Biochemist: A histidine on one helix of the bleomycin resistance protein, a bacterial target, sits under a 66-residue minibinder.

The target reads: MSCARNAKDGSFGMGEPYFTRGIPMLPVANLRRAIDFYVDTLGFRLGFNAGTFGGVRRDAIEIHFSLADEASPGERTGCRIEVTEIHGLYRAFRDAGAIDPAGDIGPKPWGTTEFTVRDPDGNALTFVEVFGLGS

The starting binder reads: SLERLLKENPGAKTVPFVDSDVPPKVQASRDGDDVIFWFRLDGENYELRVPYSKAKEVYRLIKEEQ

Modelled complex:
Amino acid sequence: MSCARNAKDGSFGMGEPYFTRGIPMLPVANLRRAIDFYVDTLGFRLGFNAGTFGGVRRDAIEIHFSLADEASPGERTGCRIEVTEIHGLYRAFRDAGAIDPAGDIGPKPWGTTEFTVRDPDGNALTFVEVFGLGS
Amino acid sequence: SLERLLKENPGAKTVPFVDSDVPPKVQASRDGDDVIFWFRLDGENYELRVPYSKAKEVYRLIKEEQ
Repeated sequence: MSCARNAKDGSFGMGEPYFTRGIPMLPVANLRRAIDFYVDTLGFRLGFNAGTFGGVRRDAIEIHFSLADEASPGERTGCRIEVTEIHGLYRAFRDAGAIDPAGDIGPKPWGTTEFTVRDPDGNALTFVEVFGLGS
Repeated sequence: SLERLLKENPGAKTVPFVDSDVPPKVQASRDGDDVIFWFRLDGENYELRVPYSKAKEVYRLIKEEQ
């Protein structure tokens, strides 16, 4: 089923699907502990807690958690979050003791400034900012 | 000159944990009223913080040495 005709000729047509945002789902061994970390340390707000499933929000970003049986379920998972004012954010998270030493703030070959936080379950949150000075 | 600027900022030279994949060109990041430059010069890695108002001039100086 196609809706291709409605955008080009200005006629009234069917709505087109639109992707709005991604919501990463991260595995955690303890849902309350994970939520407390994101809220108290990373400045998120509680979204919901449904016992085996939960979520937090900050600005346009939402993260969901699923309860897992493993001891360190997030060791190979995580997500990347694009932010503004990355150096100010870095200092706030450093002062809270959250920075992963293996992911300290710095430039990347692909043109971004990045740093990484590990949550209590091992999930890697990489914060990213793109800055162009112009040339 | 860039040489003079680096002598005035001796803490700009970095030593460990420099990513070998850092481009040979300069990279920049804004921090409030400052800009932070990362670049290589003569086999050494630098992290240099300058006021935003001087950032374009410093960028030009770094590019001229590369």

What surrounds that histidine?

Structural biologist: The target's H87 has R91 on the same helix, P107 and T113 on nearby strands, and E85, F131 and L133 in loops. All structures and binding effects here are computed, not measured.

Biochemist: Are the binder swaps Q27M, D31M, K56R and Y59W, together, something I'd regret ordering?

Structural biologist: Probably; predicted binding gets worse. On the binder's first strand, Q27 hydrogen-bonds to the target's K108 backbone and D31 forms a salt bridge with R91. Methionine can do neither, but the variant has no reliable pose and no swap is isolated.

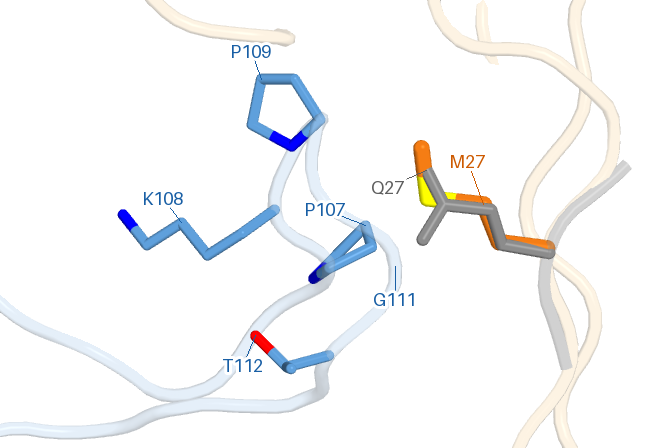
Q27M overlaid on the earlier pose near P107 and K108, with the old side chain gray, the new orange and target residues blue. Here and below, any dashes link polar atoms that lie close in one sampled model; some don't hold up in repeat predictions, and the text doesn't count them.

Biochemist: Tell me whether W38N gains or loses affinity.

Structural biologist: It loses predicted affinity. W38, on the binder's second strand, covers the target's H87, P107 and T113. Small, polar asparagine presumably cannot replace that broad ring, and the docking becomes uncertain.

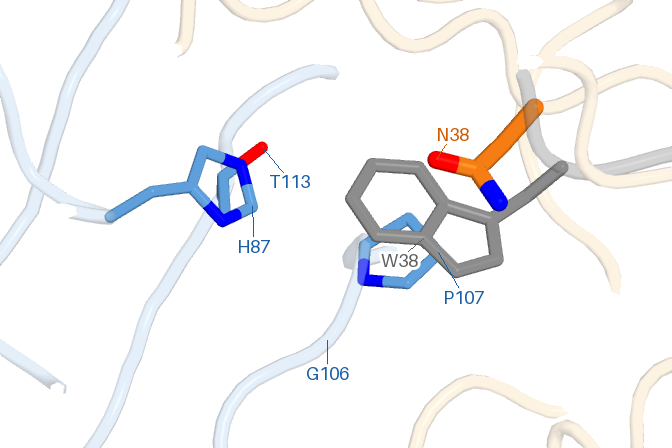
W38N beside the target's H87, P107 and T113.

Biochemist: If you tried V22I, D31N and Y59F, what would you anticipate?

Structural biologist: A decline in modelled binding, with no dependable pose. The binder's loop residue V22 has no steady contact to lose, Y59 rests on the target's L133, and D31 supplies the charge opposite R91. Removing that charge is my suspect.

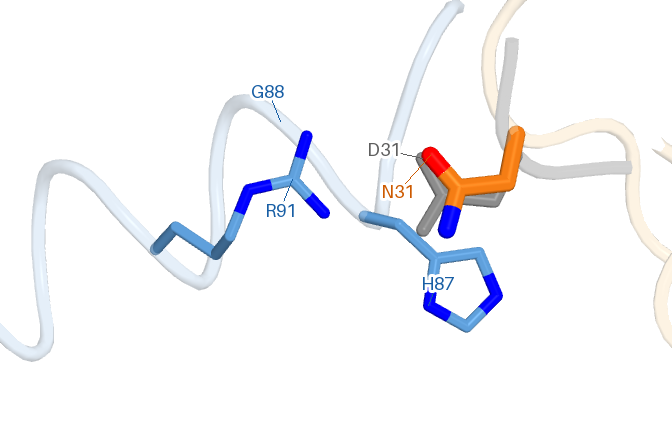
D31N beside the target's H87 and R91.

Biochemist: Does D31N alone leave binding unchanged?

Structural biologist: No, predicted binding goes down, and the pose is again unsettled. Asparagine has nearly aspartate's shape without its charge, which suggests the salt bridge to R91 matters.

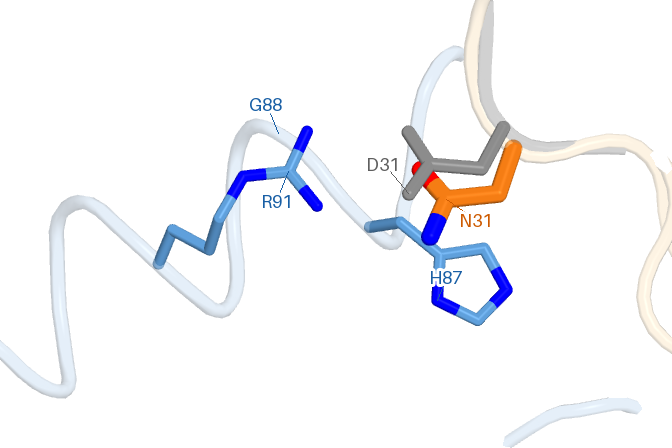
D31N overlaid on the earlier pose near H87 and R91.

Biochemist: Would I regret ordering Q27Y?

Structural biologist: Not really; predicted binding is about the same. Tyrosine keeps the contact with the target's P107 and adds P109, but gives up the hydrogen bond to K108, perhaps an even trade. The starting binder remains the best design so far.

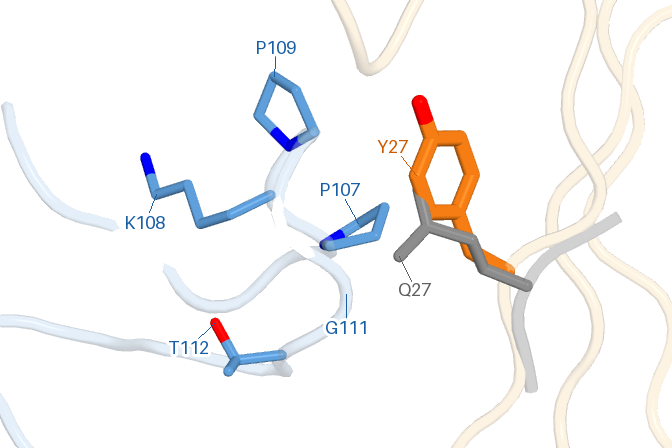
Q27Y beside the target's P107, K108 and P109.

Biochemist: Does Q27H gain or lose affinity?

Structural biologist: It gains, in the prediction. Histidine also gives up the K108 bond, but lies against the target's P107, G111 and T112 and hydrogen-bonds to T113. A compact ring with polar nitrogens seems to suit this threonine-lined patch. The binder's A28 also reaches L133, and W38 reaches G106. H27 carries forward.

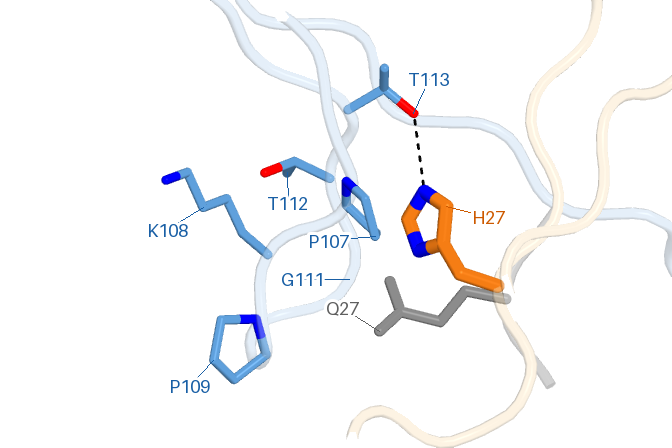
Q27H beside the target's P107, G111, T112 and T113.

Biochemist: What would you anticipate from K56R?

Structural biologist: Essentially no change in computed binding. K56, on the binder's second helix, only grazes the target's tail, L133 to S135. Arginine hydrogen-bonds to the L133 backbone, but a bond at a chain end may be worth little. Lysine stays.

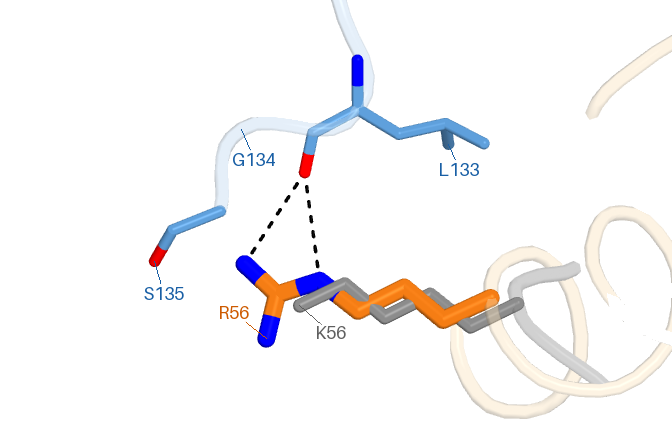
K56R beside the target's L133, G134 and S135.

Biochemist: Does R30K leave binding unchanged?

Structural biologist: No, predicted binding goes up. Both side chains lie against the target's F131 from the first strand, but lysine adds a salt bridge to E85, and the binder's G32 backbone gains a hydrogen bond there too. The charge is the same, so lysine's shorter reach probably places it better. K30 joins the best design so far.

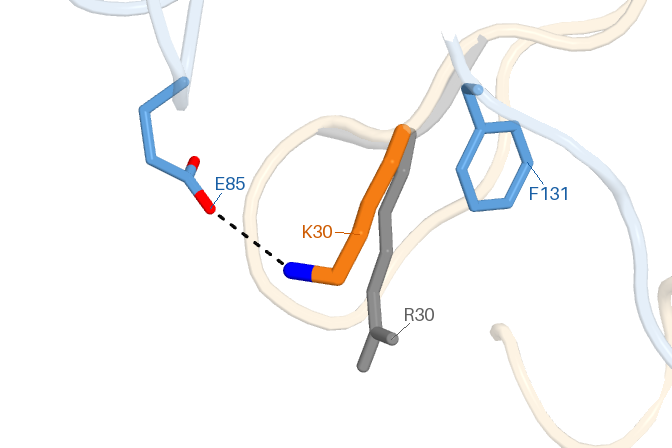
R30K beside the target's E85 and F131.

Biochemist: Is the set F17Q, V22I, D31E and Y59F one I'd regret?

Structural biologist: Probably; modelled binding gets worse. E31 keeps the R91 salt bridge, F59 stays on L133, and position 22 still just brushes P109. The clearest loss is in a binder loop, where F17 rests on the target's P107 and glutamine finds no steady partner, though this step cannot prove that is the cause.

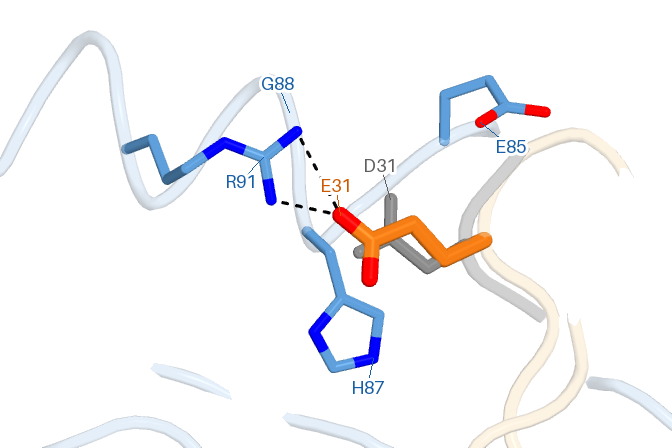
D31E beside the target's E85, H87 and R91.

Biochemist: Tell me whether A28V with K30I and G32S gains or loses affinity.

Structural biologist: It loses a great deal of predicted affinity, and no pose is trustworthy. Isoleucine cannot make K30's salt bridge to the target's E85. Valine may crowd F131 where A28 fits, and serine may disturb the G32 loop that also holds E85.

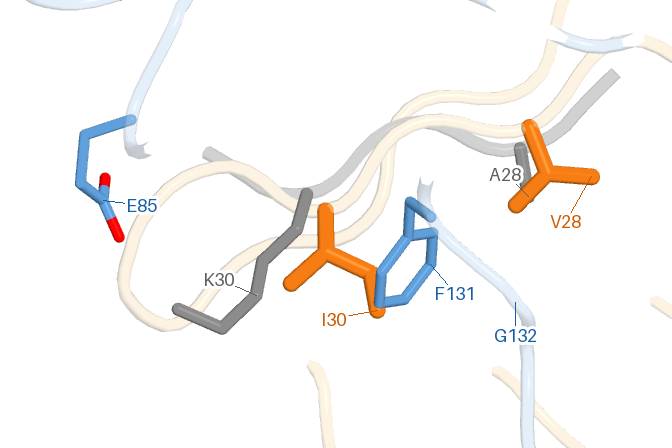
K30I and A28V overlaid on the earlier pose near E85 and F131.

Biochemist: What would you expect from F17Y, K30Q, D31E and F37I?

Structural biologist: A steep decline in predicted binding, without a credible pose. These positions touch the target's P107, E85, R91 and L133, respectively. Glutamine removes the charge facing E85, a plausible cause among several.

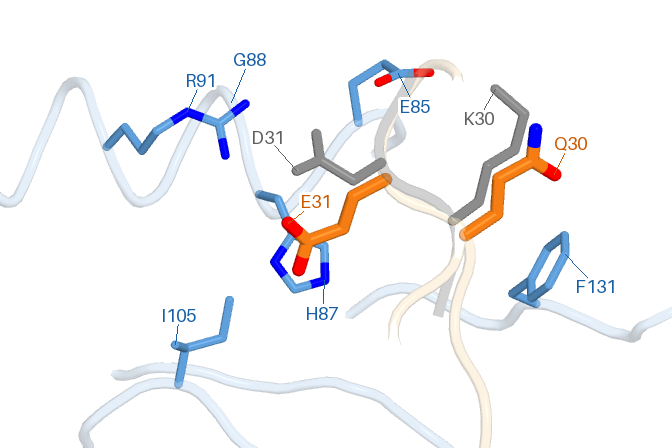
K30Q and D31E overlaid on the earlier pose near E85, R91 and F131.

Biochemist: Does D31I leave binding unchanged?

Structural biologist: No, computed binding goes far down and the binder finds no clear placement. D31 sits near the target's like-charged E85, but any relief from removing it seems outweighed by putting a branched hydrocarbon opposite R91.

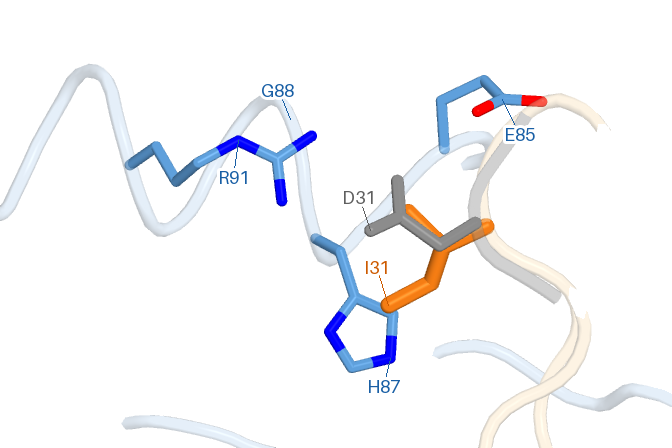
D31I overlaid on the earlier pose near E85, H87 and R91.

Biochemist: Would I regret P16H, V18K, R49P and K56R?

Structural biologist: No, predicted binding improves. Proline removes the binder's third-strand R49 from beside the target's R91, perhaps easing repulsion. R56 keeps the L133 contact, adds S135 and hydrogen-bonds to the G134 backbone, although that swap alone was neutral. In the loop, H16 makes no steady contact, K18 skims A102, and P24 leaves P109. Credit is uncertain, and all four carry forward.

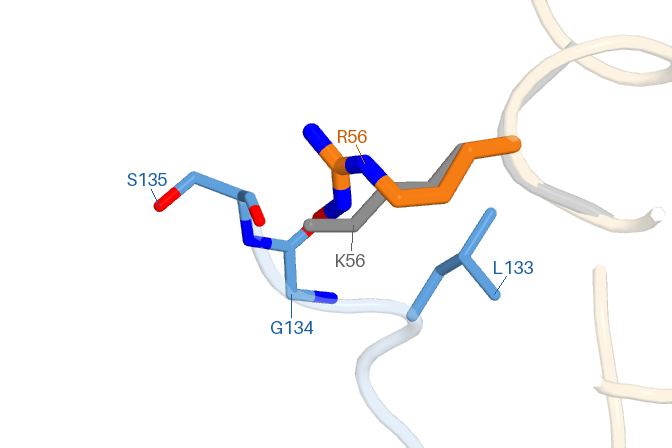
K56R beside the target's L133, G134 and S135.

Biochemist: Does D31H gain or lose affinity?

Structural biologist: It loses modelled affinity. Histidine still touches the target's H87, but the R91 salt bridge disappears, and the binder's S29 no longer packs against T113. Contact with H87 apparently cannot substitute for the charge.

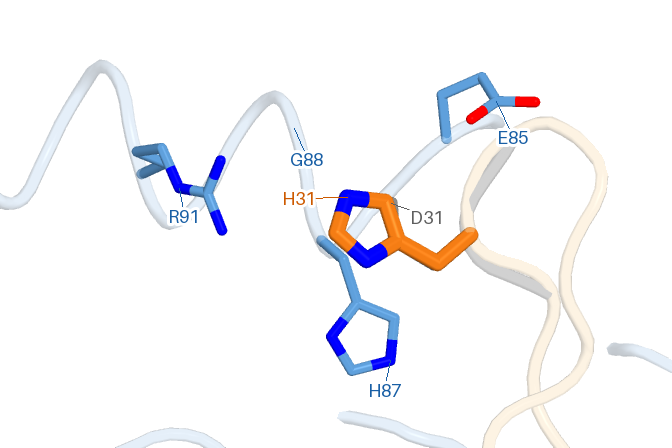
D31H beside the target's H87 and R91.

Biochemist: If you tried K18E, D21F, P23N and I36F, what would you anticipate?

Structural biologist: A decline in predicted binding. The binder's loop residue D21 forms a salt bridge with the target's K108, whereas phenylalanine finds no partner, which may explain it. E18 drifts from A102, N23 only brushes K108 and P109, and position 36 stays on H87. V35 gains L133 while S29 loses its packing on T113.

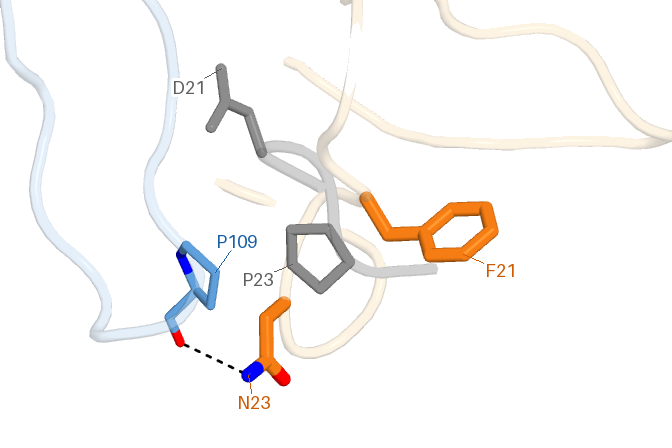
D21F and P23N near P109, with the old binder overlaid on the new pose.

Biochemist: Do F37L, Y46L and Y59F leave binding unchanged?

Structural biologist: No, computed binding goes up, though the contacts don't explain it well. Position 37, on the second strand, lets go of the target's L133, F59 holds it as tyrosine did, and position 46 has no steady contact either way. Elsewhere the binder's A28 gains L133 as R56 stops packing there, and D21 settles against K108. All three enter the best design so far.

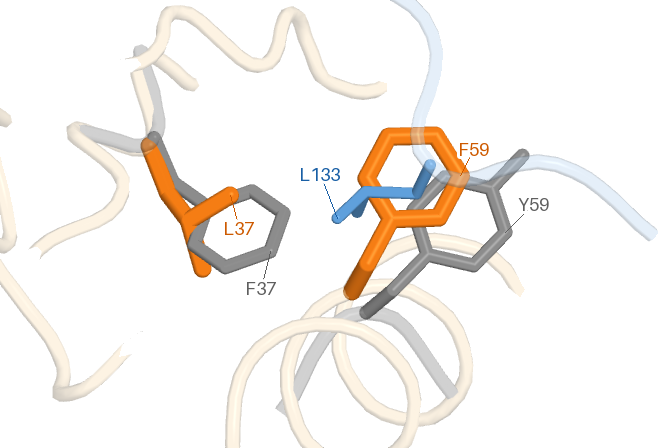
Y59F and F37L near the target's L133.

Biochemist: Is F17W with D21N, A28Y and D31S an order I'd regret?

Structural biologist: Probably; predicted binding gets much worse. S31 loses the salt bridge to the target's R91, and N21 reduces the K108 bridge to a hydrogen bond. W17 keeps P107 but not G106, and Y28 adds G132 while F59 leaves L133. Losing both acids is a likely contributor.

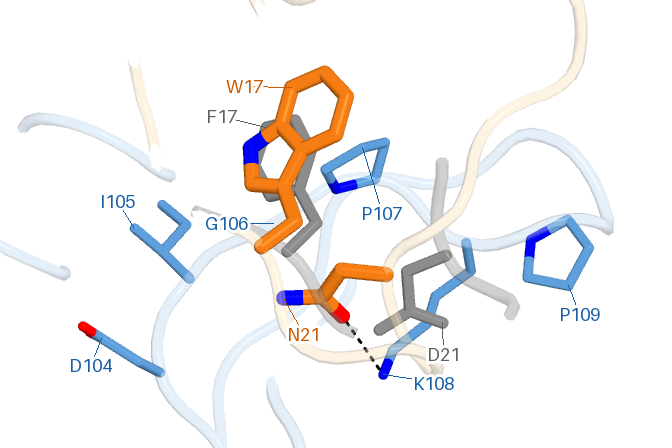
D21N and F17W beside the target's G106, P107 and K108.

Biochemist: Tell me whether F59M gains or loses affinity.

Structural biologist: Neither; predicted affinity is about the same. Methionine only grazes the target's L133 and A28 slips off it, but the binder's Y52 moves in and R56 bonds to the G134 backbone. Neighbours seem to compensate. F59 stays.

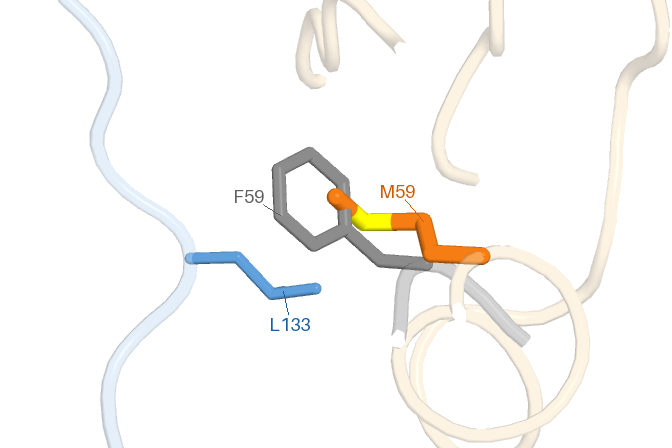
F59M beside the target's L133.

Biochemist: What would you anticipate from H27Q, K30R, R56K and F59Y?

Structural biologist: A decline in modelled binding. Q27 trades the hydrogen bond to the target's T113 for one to the T112 backbone, and R30 loses the E85 salt bridge, reversing two swaps that each helped alone. K56 touches the tail without a hydrogen bond, and Y59 stays on L133.

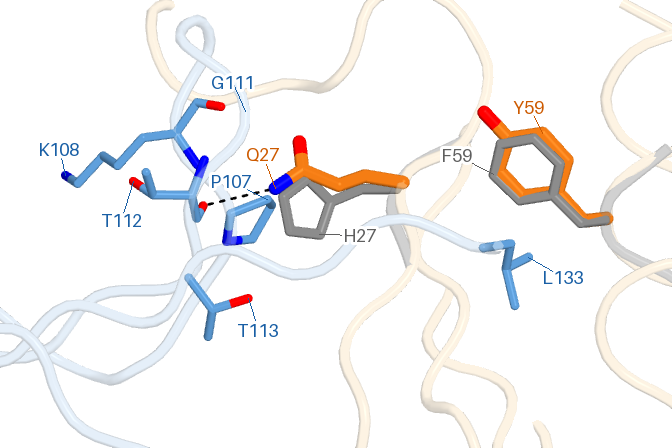
H27Q and F59Y beside the target's P107, T112, T113 and L133.

Biochemist: Which design comes out best?

Structural biologist: The one carrying P16H, V18K, Q27H, R30K, F37L, Y46L, R49P, K56R and Y59F. It is predicted to bind far better than the start, with a confidently modelled interface.

Its sequence reads: SLERLLKENPGAKTVHFKDSDVPPKVHASKDGDDVILWFRLDGENLELPVPYSKAREVFRLIKEEQ

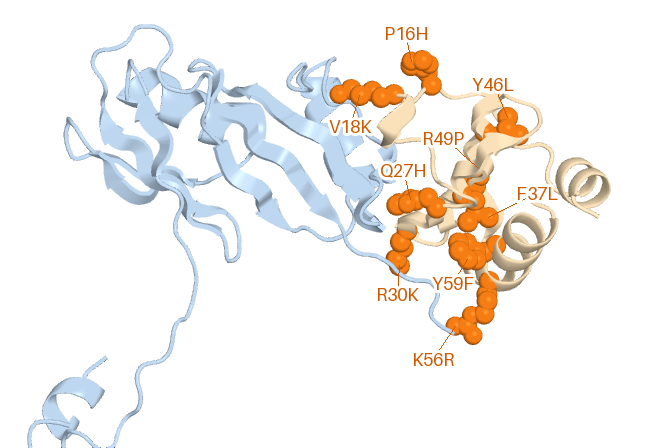
The final complex, with the target pale blue, the binder pale orange and changed side chains as orange spheres.

Biochemist: So what does this target want from a binder?

Structural biologist: The predictions favor a first strand with matched polar groups: histidine at 27 for the target's T113, lysine at 30 for E85, and aspartate at 31 for R91. Beside it they favor a broad aromatic, W38, across H87 and P107. Evidence from grouped swaps also supports keeping F17 on P107, an acid at 21 for K108, and small residues at 28 and 32. The binder's helix near L133 is more forgiving, accepting lysine or arginine at 56 and phenylalanine or methionine at 59. They argue against neutralizing 31 or shrinking 38 to a small polar residue and, less certainly, against removing the charge at 30 or placing a positive one beside R91.